# Substitutions in an antibody against a Roadblock/LAMTOR2 domain protein

The surface covered by this antibody had two parts: one face of a helix near the target's N-terminus, and a polar patch where a strand ran into an acidic loop. The target was a Roadblock/LAMTOR2 domain-containing protein from Comamonadaceae, and the binder was an Fv, a pair of heavy-chain and light-chain variable domains. Every structure and binding outcome described here was predicted by computation, and none was measured.

Target sequence: MNLSPHLTLLAEKTLETLMEQVRGAVSAVLSTADGFDVASRADDAAQGARLAAMASSIAAICTVIGEESQIGEHHSIAIESKTGYVVMVHVTHPANPLILNLVADKTAVLAQMIYFAKQTASQLSEAWA

Starting antibody: VH: QVQLKESGPGLVAPSQSLSITCTVSGFSLTSYDVHWVRQPPGKGLEWLGVIWSDGVIYYNSALMSRLSINRDNSKSQVFLKLNSLQTDDTAIYYCARGDHESPYYFHYWGQGTLVTVSA VL: DIQMTQSPASLSASVGETVTITCRASENVSYRLAWYQHKQGKSPQLLVYNAKSLAEGVPSRFSGSGSGTQFSLKINSLQPEDFGSYYCQHVFALSFTFGGGTKLEIK

Structure prediction before any mutation:
């Protein structure tokens, strides 16, 4: 469930690099599928934990939708709202599948958010392989 | 019950090496990370490095060419070695440990040991 | 490297006053910031971690705030035992850099 402390700090550096690549980035959280934050760049630790729990619930619902619709496992989840975007992508980990959640304001380009989030997910997966 | 205690040489000549031992009790070195911090007289705190519970070691980049950290888990000891000493390496040297819930922050400190680098 | 600019470098205050010490990071460190108290002849003591969480045993007159690049430590109703030096420290990218310190003196 948990990364070692030094891997957590390395993951948080990787999340910051993602946020620098994405205009208007607000937060980035890496979490377990059962809703626990592993690493976060957020306003505070409590927000990181709340975002992790919400990402878990959304990913679970999207999995069910993919099964019911027979379109398979989702590659990414994107939410476009009035003032911003949320992107979630899977991250492979040997012990536990993870979810990368990225939030940005309306100055972001959604396609770039998805691209950089997937690139970051790959980098993270390779770092602990 | 958690305790850390530094033991060092007191006085060391320039160009030689400094060796300090941090002896811990009340916890296992394989379960907690140990950090080294120093404070030169009249100056602020300086982080030197860490040995993580899994044995990975990271150093302050400014000192990494002269600094090594090792441990002996069976003796509950962490070792700091600083080579090529200069007089500005005079400082109180501390070892410190985090907590399970917040391992990056130094909840426990040793008493510190003064090392003077003087001709 | 992330630089930590701590201000003021020195501060004089009376018992019962409220003081605020600030710390600015050169890069966004999120909430990964701690505050330590260090009195001469003693070991440093953790006061606040993750920017806002009080360490065990720390009086509630201490409070931390901030996120990103701007952080503050507030001490309400100073007590005689609060005089000493205070340091912020970030924990980001395996860098554990301390700020330059603030000396809090009685007067």
């Amino acid at each position: 469930m948990n990364l070692s402390p030094h891997l957590t700090l390395l993951a948080e550096k990787t999340l910051e690099t993602l946020m620098e690549q994405v205009r208007g980035a607000v937060s980035a959280v890496l979490s377990t599928a059962d809703g626990f934050d592993v690493a976060s760049r957020a306003d505070d630790a409590a927000q990181g934990a709340r975002l992790a729990a919400m990402a878990s619930s959304i990913a679970a619902i999207c999995t069910v939708i993919g099964e019911e619709s027979q379109i398979g496992e989702h590659h990414s989840i994107a939410i476009e709202s009035k003032t911003g975007y949320v992107v979630m992508v899977h991250v492979t980990h040997p012990a536990n599948p993870l979810i990368l959640n990225l939030v940005a304001d309306k100055t972001a380009v959604l396609a770039q958010m998805i691209y950089f989030a997937k690139q970051t997910a790959s980098q993270l997966s390779e770092a602990w392989a | 019950q958690v305790q850390l205690k530094e033991s060092g040489p007191g006085l060391v000549a320039p160009s030689q090496s400094l060796s300090i031992t941090c002896t811990v009790s009340g916890f296992s070195l394989t379960s907690y990370d140990v950090h080294w911090v120093r404070q030169p007289p009249g100056k602020g705190l300086e982080w030197l490095g860490v040995i993580w519970s899994d044995g990975v070691i990271y150093y302050n980049s400014a000192l990494m060419s002269r600094l090594s950290i090792n441990r002996d888990n069976s003796k509950s000891q962490v070792f700091l070695k600083l080579n090529s000493l200069q007089t500005d390496d005079t400082a109180i040297y501390y070892c410190a440990r985090g907590d399970h819930e917040s391992p990056y922050y130094f909840h426990y400190w040793g008493q510190g040991t003064l090392v003077t680098v003087s001709a | 490297d992330i630089q930590m600019t701590q201000s003021p470098a020195s501060l004089s205050a009376s018992v019962g006053e409220t003081v605020t010490i600030t710390c600015r990071a050169s890069e966004n460190v999120s909430y990964r910031l701690a505050w330590y108290q260090h009195k001469q002849g003693k070991s440093p003591q953790l006061l606040v971690y993750n920017a806002k969480s009080l360490a065990e045993g720390v009086p509630s007159r201490f409070s931390g705030s901030g996120s990103g690049t701007q952080f503050s430590l507030k001490i309400n109703s100073l007590q005689p035992e609060d005089f000493g030096s205070y340091y912020c420290q970030h924990v980001f990218a395996l860098s554990f850099t301390f700020g330059g310190g603030t000396k809090l003196e009685i007067k």

Residues are numbered sequentially along each chain, without a standard antibody scheme. In the starting model, the heavy chain covered the beginning of the target helix, around Pro5, His6 and Leu9. The light chain continued along it to Glu16 and also reached the target's Ser40 to Ala45. Each candidate was made from the running best, initially this starting antibody, and compared with it.

## Light-chain Asn28 to Ser

Changing light-chain Asn28 to Ser made little difference in silico, so the starting antibody remained the running best. This CDR-L1 asparagine had hydrogen-bonded to the target's Arg41 through both backbone and side chain. The shorter serine kept only the backbone bond, suggesting that the side-chain bond was dispensable.

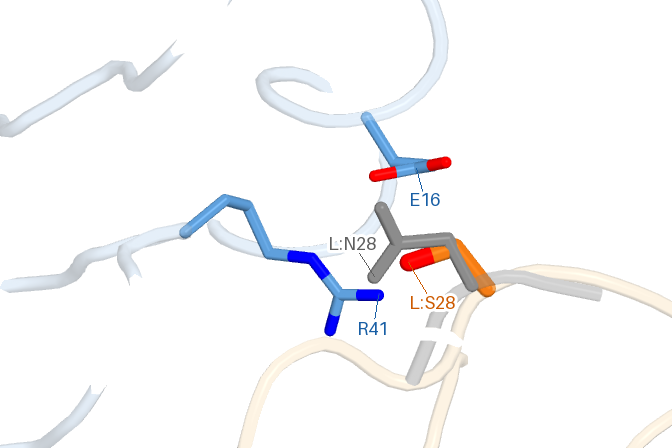
Light-chain Asn28 to Ser beside target Glu16 and Arg41, with the old side chain in gray, the new one in orange and target residues in blue. Only one of the repeated predictions is pictured each time, with dashes for its possible hydrogen bonds; a bond that most other predictions lack is treated as absent in the text.

## Light-chain Phe92 to Leu and Leu94 to Ile

With light-chain Phe92 changed to Leu and Leu94 to Ile, both in CDR-L3, predicted binding stayed about level, and neither was kept. Phe92 had rested against the target's Lys13, Glu16 and Arg41, whereas the smaller leucine reached only Lys13. Ile94 covered target His6, Leu9 and Leu10 as leucine had. Elsewhere, heavy-chain Tyr104 gained a hydrogen bond to the target's Pro5 backbone, while light-chain Ser67 lost its bond to the target's Asp43 backbone.

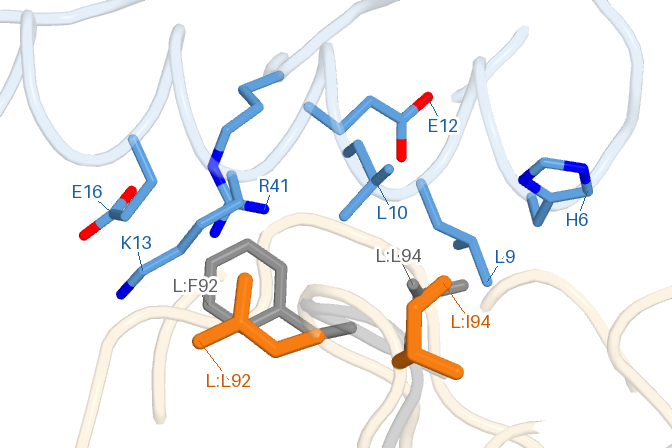
Light-chain Phe92 to Leu and Leu94 to Ile, with target His6, Leu9, Leu10, Lys13, Glu16 and Arg41.

## Light-chain Leu94 to Met

The candidate carrying light-chain Leu94 to Met outperformed the starting antibody in silico and became the running best. Leucine had lain against target His6, Leu9 and Leu10, yet methionine only grazed Leu10. The new contacts came from the heavy chain: Tyr58 settled against target His6, and Tyr104 hydrogen-bonded to the Pro5 backbone. The flexible, unbranched methionine may have let neighboring residues fit the helix more closely.

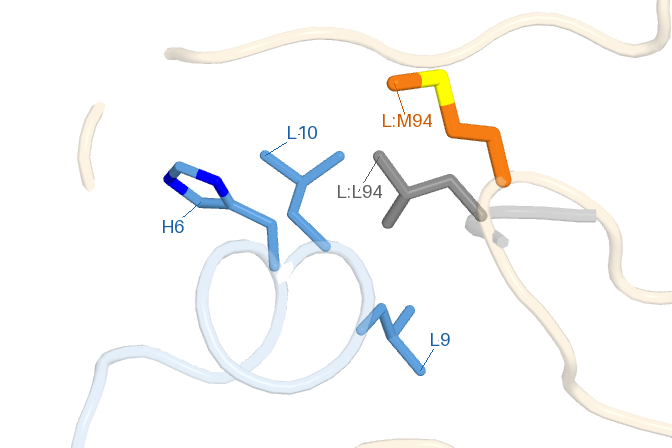
Light-chain Leu94 to Met near target His6, Leu9 and Leu10.

## Heavy-chain Tyr104 to Arg and light-chain Ala93 to Leu

Combining heavy-chain Tyr104 to Arg with light-chain Ala93 to Leu was expected to hurt greatly, and the pair was dropped. Tyr104, in CDR-H3, had covered target Pro5, Thr8 and Leu9, while Ala93 had touched Lys13. No reliable binding arrangement emerged for this candidate. A charge on that largely nonpolar patch could have been costly, as could extra bulk in CDR-L3, but the effects could not be separated.

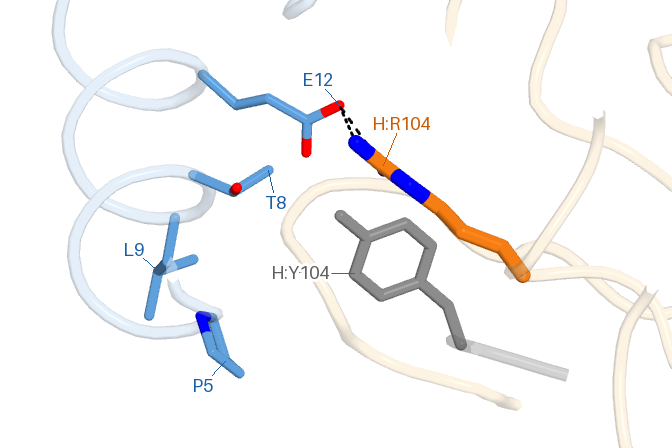
Heavy-chain Tyr104 to Arg with target Pro5, Thr8, Leu9 and Glu12.

## Heavy-chain Val56 to Ile and Tyr104 to Phe

Heavy-chain Val56 to Ile together with Tyr104 to Phe gave what was expected to be a stronger binder, and both joined Met94 in the running best. In CDR-H2, isoleucine kept valine's contact with target His6 while offering more nonpolar surface. Phenylalanine still covered target Pro5, Thr8 and Leu9 but, lacking a hydroxyl, gave up the bond to the Pro5 backbone. That bond was apparently unnecessary, although neither substitution could be credited alone.

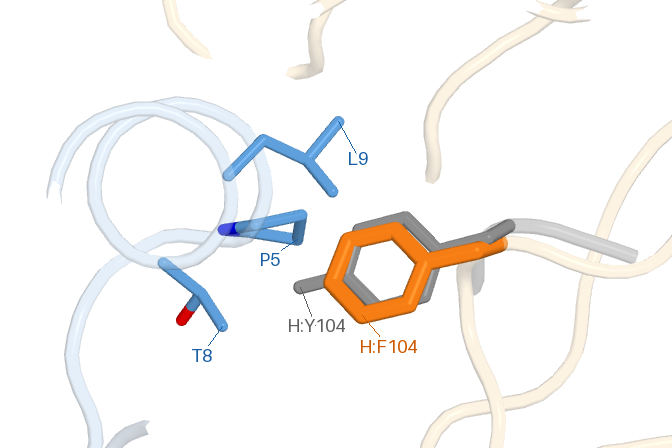
Heavy-chain Tyr104 to Phe against target Pro5, Thr8 and Leu9.

## Light-chain Ser30 to Arg and Arg32 to Gly

Changing light-chain Ser30 to Arg and Arg32 to Gly produced a candidate that underperformed severely in silico and was discarded. In CDR-L1, Ser30 had nestled against target Arg41 and hydrogen-bonded to the Ala42 backbone, while Arg32 had formed a salt bridge with Glu12. The candidate could not be placed on the target with confidence. Glycine could not supply that bridge, and a new arginine beside target Arg41 may have added repulsion.

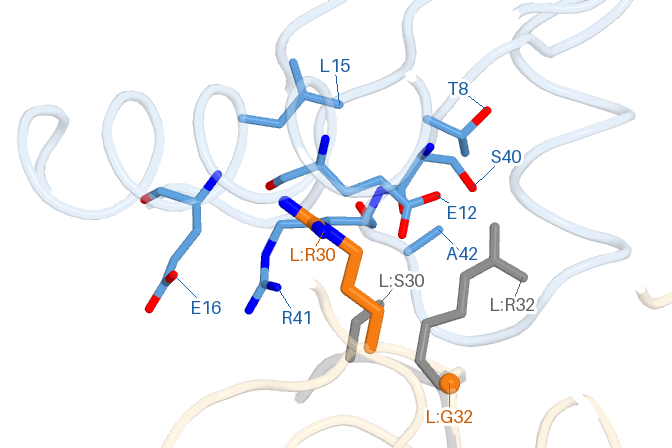
Light-chain Ser30 to Arg and Arg32 to Gly, overlaid on the earlier design's pose, with target Glu12, Ser40, Arg41 and Ala42.

## Light-chain Lys52 to Glu and Phe92 to Pro

Light-chain Lys52 to Glu, paired with Phe92 to Pro, was expected to yield a far weaker binder, and neither was retained. Lys52, in CDR-L2, had formed a salt bridge with target Asp44, so glutamate would have put like charges together. Proline removed the ring lying on target Lys13, Glu16 and Arg41 and may have distorted CDR-L3. The predicted complex was too uncertain to show which mattered.

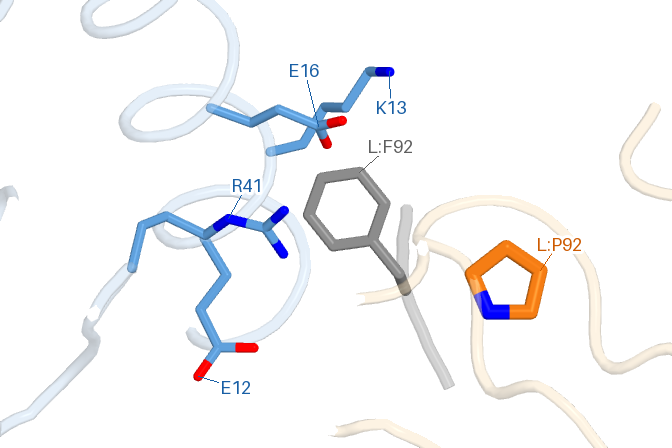
Light-chain Phe92 to Pro with target Glu12, Lys13, Glu16 and Arg41.

## Light-chain Ser30 to Val and Phe92 to Lys

The substitutions light-chain Ser30 to Val and Phe92 to Lys were together expected to hurt substantially and were left behind. Valine touched target Arg41 and Ala42 but lacked serine's hydrogen bond to the Ala42 backbone. Lysine replaced the ring's packing with a salt bridge to target Glu16, at the price of sitting near positive Lys13 and Arg41. Light-chain Asn28 also lost its side-chain bond to Arg41, and Ser67 its bond to Asp43. Repulsion and lost hydrogen bonds plausibly outweighed the new bridge.

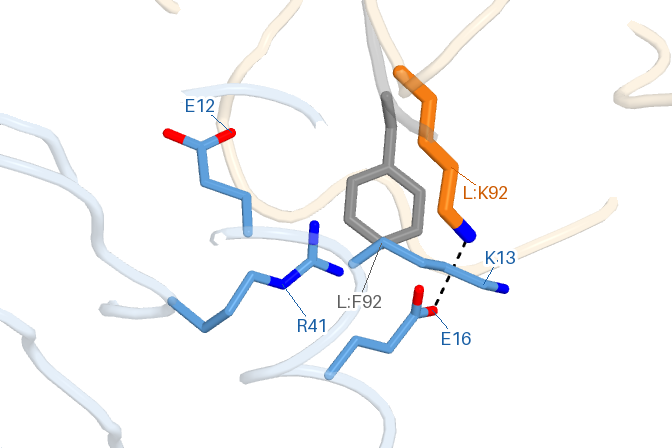
Light-chain Phe92 to Lys among target Glu12, Lys13, Glu16 and Arg41.

## Light-chain Arg32 to Asn

Light-chain Arg32 to Asn underperformed by a wide margin in silico, so arginine stayed. The salt bridge to target Glu12 had used a long, positive side chain, whereas asparagine is short and neutral. No dependable model of the complex was obtained. Because this substitution stood alone, it pointed to Arg32 as an anchor, and its loss could also have accounted for the earlier result with Gly32.

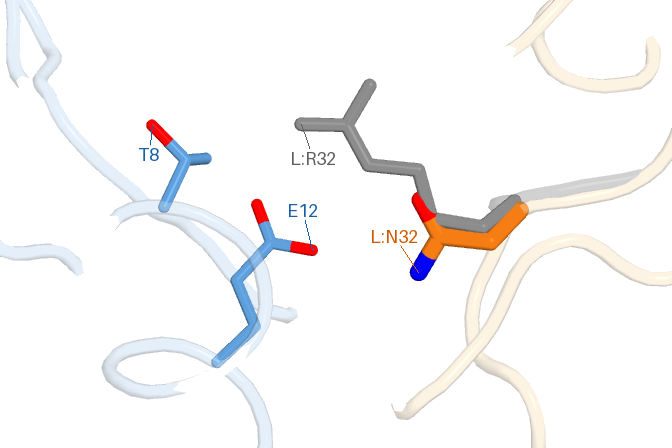
Light-chain Arg32 to Asn, overlaid on the earlier design's pose, with target Thr8 and Glu12.

## Heavy-chain Asp54 to Glu

Lengthening heavy-chain Asp54 to Glu was expected neither to help nor to hurt appreciably, and it was not adopted. The CDR-H2 aspartate had hydrogen-bonded to target His6. Glutamate kept that bond, leaned against His6 and reached target Ser4 with another hydrogen bond. These additions brought no predicted advantage, perhaps because they required ordering a more flexible side chain.

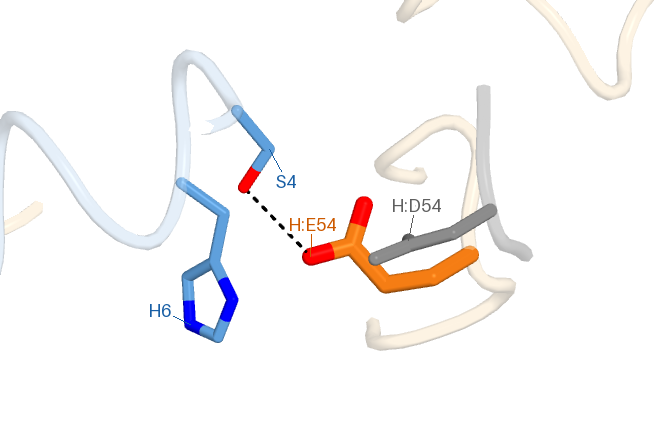
Heavy-chain Asp54 to Glu beside target Ser4 and His6.

## Heavy-chain Ile56 to Ser

With heavy-chain Ile56 changed to Ser, the candidate was expected to be a weaker binder, and isoleucine was retained. Isoleucine, like valine before it, had packed against target His6, but the small, polar serine scarcely reached it. This suggested that the histidine ring benefited from nonpolar cover here.

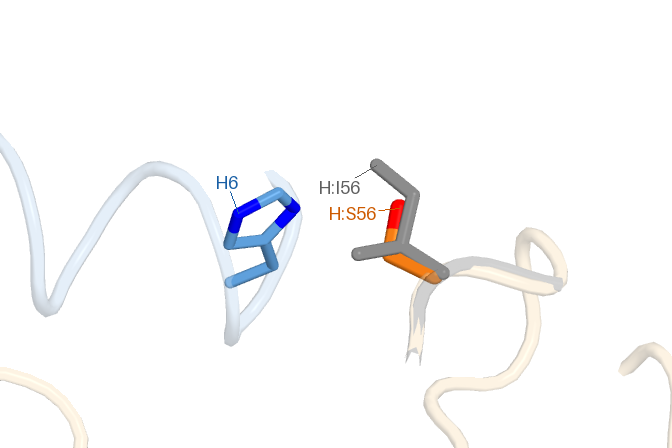
Heavy-chain Ile56 to Ser next to target His6.

## Light-chain Phe92 to Gly

Replacing light-chain Phe92 with Gly left the candidate roughly even with the running best in silico, and it was not carried forward. The contacts with target Lys13, Glu16 and Arg41 vanished, and glycine merely brushed Leu9. Light-chain Ala93 picked up target Leu9 and Leu10, while Phe96 lost Leu9 and Met94 lost Leu10. The loop seemed to have rearranged, possibly compensating for the missing ring.

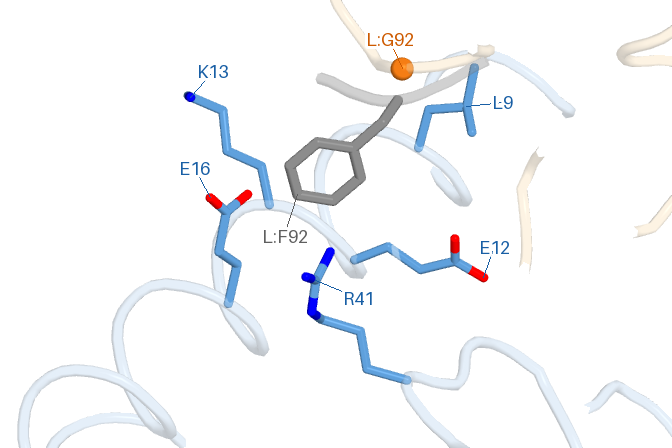
Light-chain Phe92 to Gly with target Leu9, Lys13, Glu16 and Arg41.

## Light-chain Asn28 to Asp and Ser30 to Thr

Light-chain Asn28 to Asp with Ser30 to Thr underperformed markedly in silico, leaving the running best unchanged. Aspartate kept the backbone bond to target Arg41 and turned the side-chain bond into a salt bridge. Threonine still touched Arg41 but, despite its hydroxyl, lost the bond to the target's Ala42 backbone, and light-chain Ser67 lost its bond to Asp43. Both bonds had also disappeared in the Val30 candidate, hinting that a branched residue fitted poorly here, though neither was tested alone.

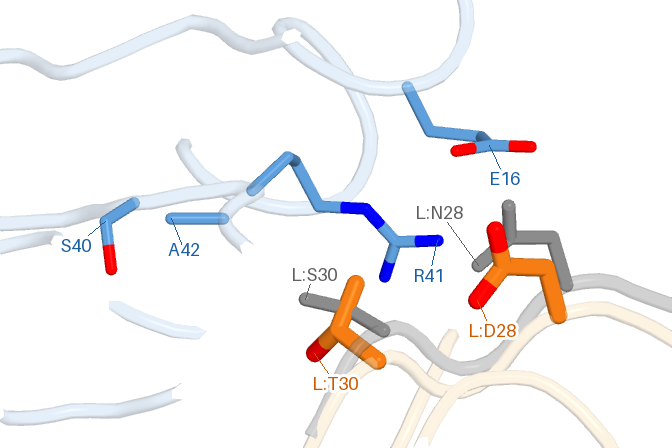
Light-chain Asn28 to Asp and Ser30 to Thr with target Ser40, Arg41 and Ala42.

## Light-chain Leu33 to Phe

Light-chain Leu33 to Phe was expected to help, and it entered the running best. Neither side chain at this CDR-L1 position made a lasting contact with the target, and the only change elsewhere was that light-chain Met94 left target Leu10. The contacts did not explain the gain. The larger residue may have supported the loop from within, next to Arg32.

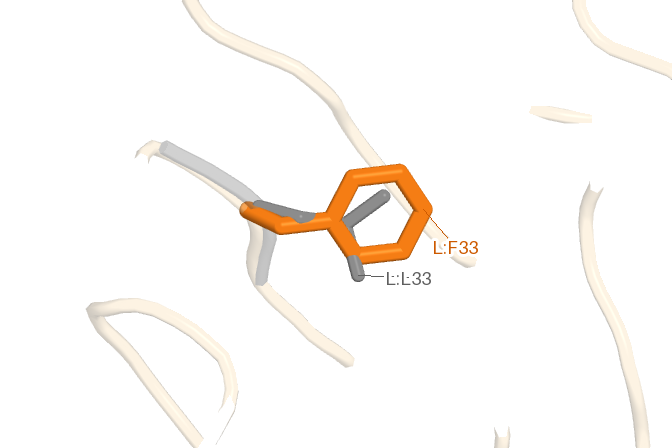
Light-chain Leu33 to Phe, with no target residue close enough to be drawn.

## Light-chain Phe92 to Met

A weaker binder was expected from light-chain Phe92 to Met, which was set aside. Methionine preserved the contacts with target Lys13 and Glu16 but not Arg41. That loss was an incomplete explanation, since the Leu92 and Gly92 candidates had also lacked the contact without falling behind.

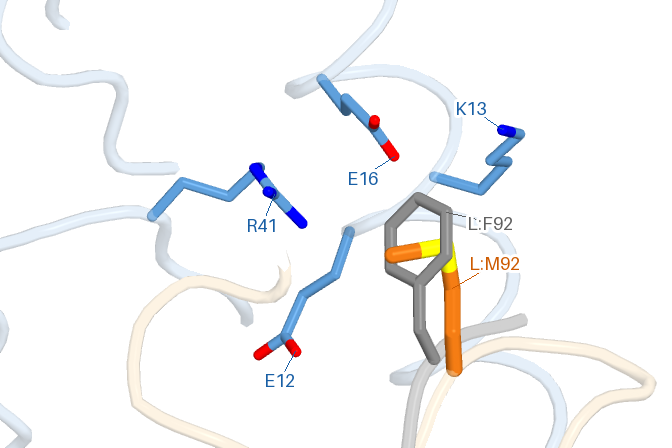
Light-chain Phe92 to Met near target Lys13, Glu16 and Arg41.

## Light-chain Phe92 to Tyr

The candidate with light-chain Phe92 changed to Tyr underperformed in silico, so phenylalanine remained. Tyrosine, too, lay against target Lys13 and Glu16 and lost Arg41, and its added hydroxyl gained no hydrogen bond to the target. Given glycine's result, the outcomes at this position followed no simple rule of size or aromaticity.

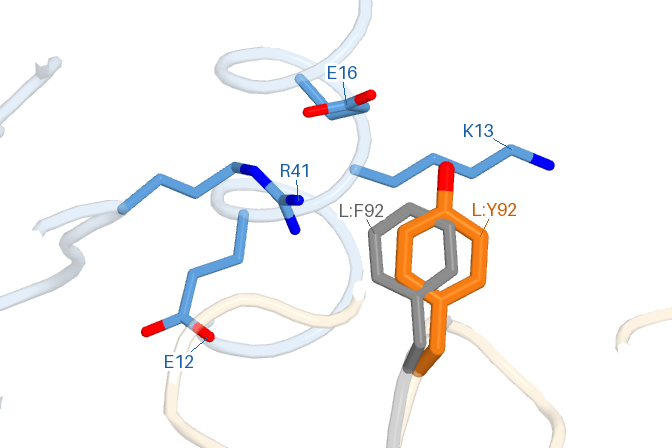
Light-chain Phe92 to Tyr near target Lys13, Glu16 and Arg41.

## Light-chain Val29 to Gln

Changing light-chain Val29 to Gln was expected to hurt considerably, and valine was kept. Valine had only skimmed target Arg41, whereas the new residue made a backbone hydrogen bond to it. However, light-chain Asn28 lost its side-chain bond to Arg41, and Ser30 lost both its packing there and its bond to the target's Ala42 backbone. Valine had probably helped hold CDR-L1 in shape, a role ill suited to a long, polar side chain.

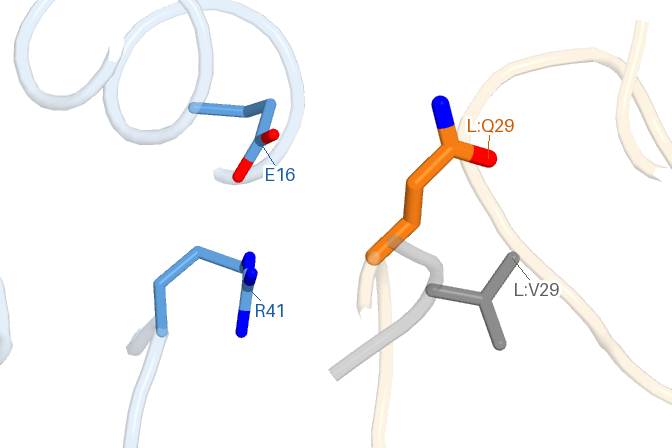
Light-chain Val29 to Gln with target Glu16 and Arg41.

## The resulting antibody

The best design overall carried heavy-chain Val56 to Ile and Tyr104 to Phe, with light-chain Leu33 to Phe and Leu94 to Met. It far outperformed the starting antibody in silico, and its interface was predicted with confidence.

Final antibody: VH: QVQLKESGPGLVAPSQSLSITCTVSGFSLTSYDVHWVRQPPGKGLEWLGVIWSDGIIYYNSALMSRLSINRDNSKSQVFLKLNSLQTDDTAIYYCARGDHESPFYFHYWGQGTLVTVSA VL: DIQMTQSPASLSASVGETVTITCRASENVSYRFAWYQHKQGKSPQLLVYNAKSLAEGVPSRFSGSGSGTQFSLKINSLQPEDFGSYYCQHVFAMSFTFGGGTKLEIK

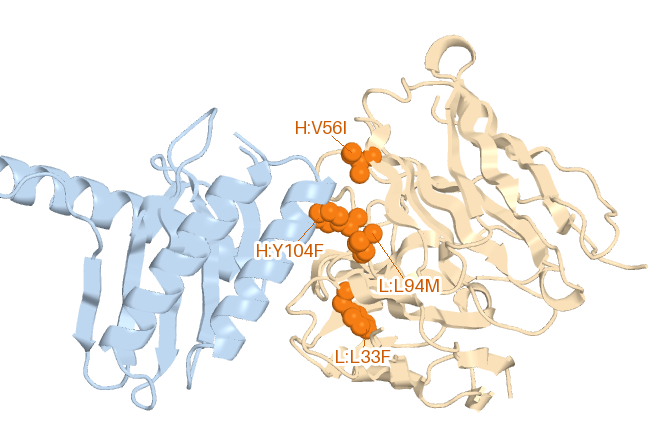
The whole final complex, with the target in pale blue, the antibody in pale orange and side chains that differ from the start as orange spheres.

## What this target asked of a binder

On the helix, the predictions favored aromatic and nonpolar cover for target Pro5, His6, Thr8 and Leu9. Heavy-chain Trp52, Ile56, Tyr58, Pro103 and Phe104 supplied it, along with light-chain Val91 and Phe96. Either acid served at heavy-chain position 54 as a partner for target His6, but serine at position 56 was disfavored.

At the target's acidic residues, the predictions favored long, positive side chains: most clearly light-chain Arg32 for Glu12, and more tentatively Lys52 for Asp44. Along target Ser40 to Asp43, the favored design used hydrogen bonds from light-chain Asn28, Ser30, Tyr31 and Ser67. A small serine at position 30 and a nonpolar valine at position 29 appeared worth preserving. No replacement improved on light-chain Phe92 over target Lys13, Glu16 and Arg41, while light-chain Phe33 and Met94 were favored despite making little or no direct contact.

The predictions argued against removing the partner of target Glu12 or disturbing CDR-L1 and, less certainly, against placing like charges together. A new salt bridge or hydrogen bond brought no predicted gain when neighboring hydrogen bonds were lost along with it.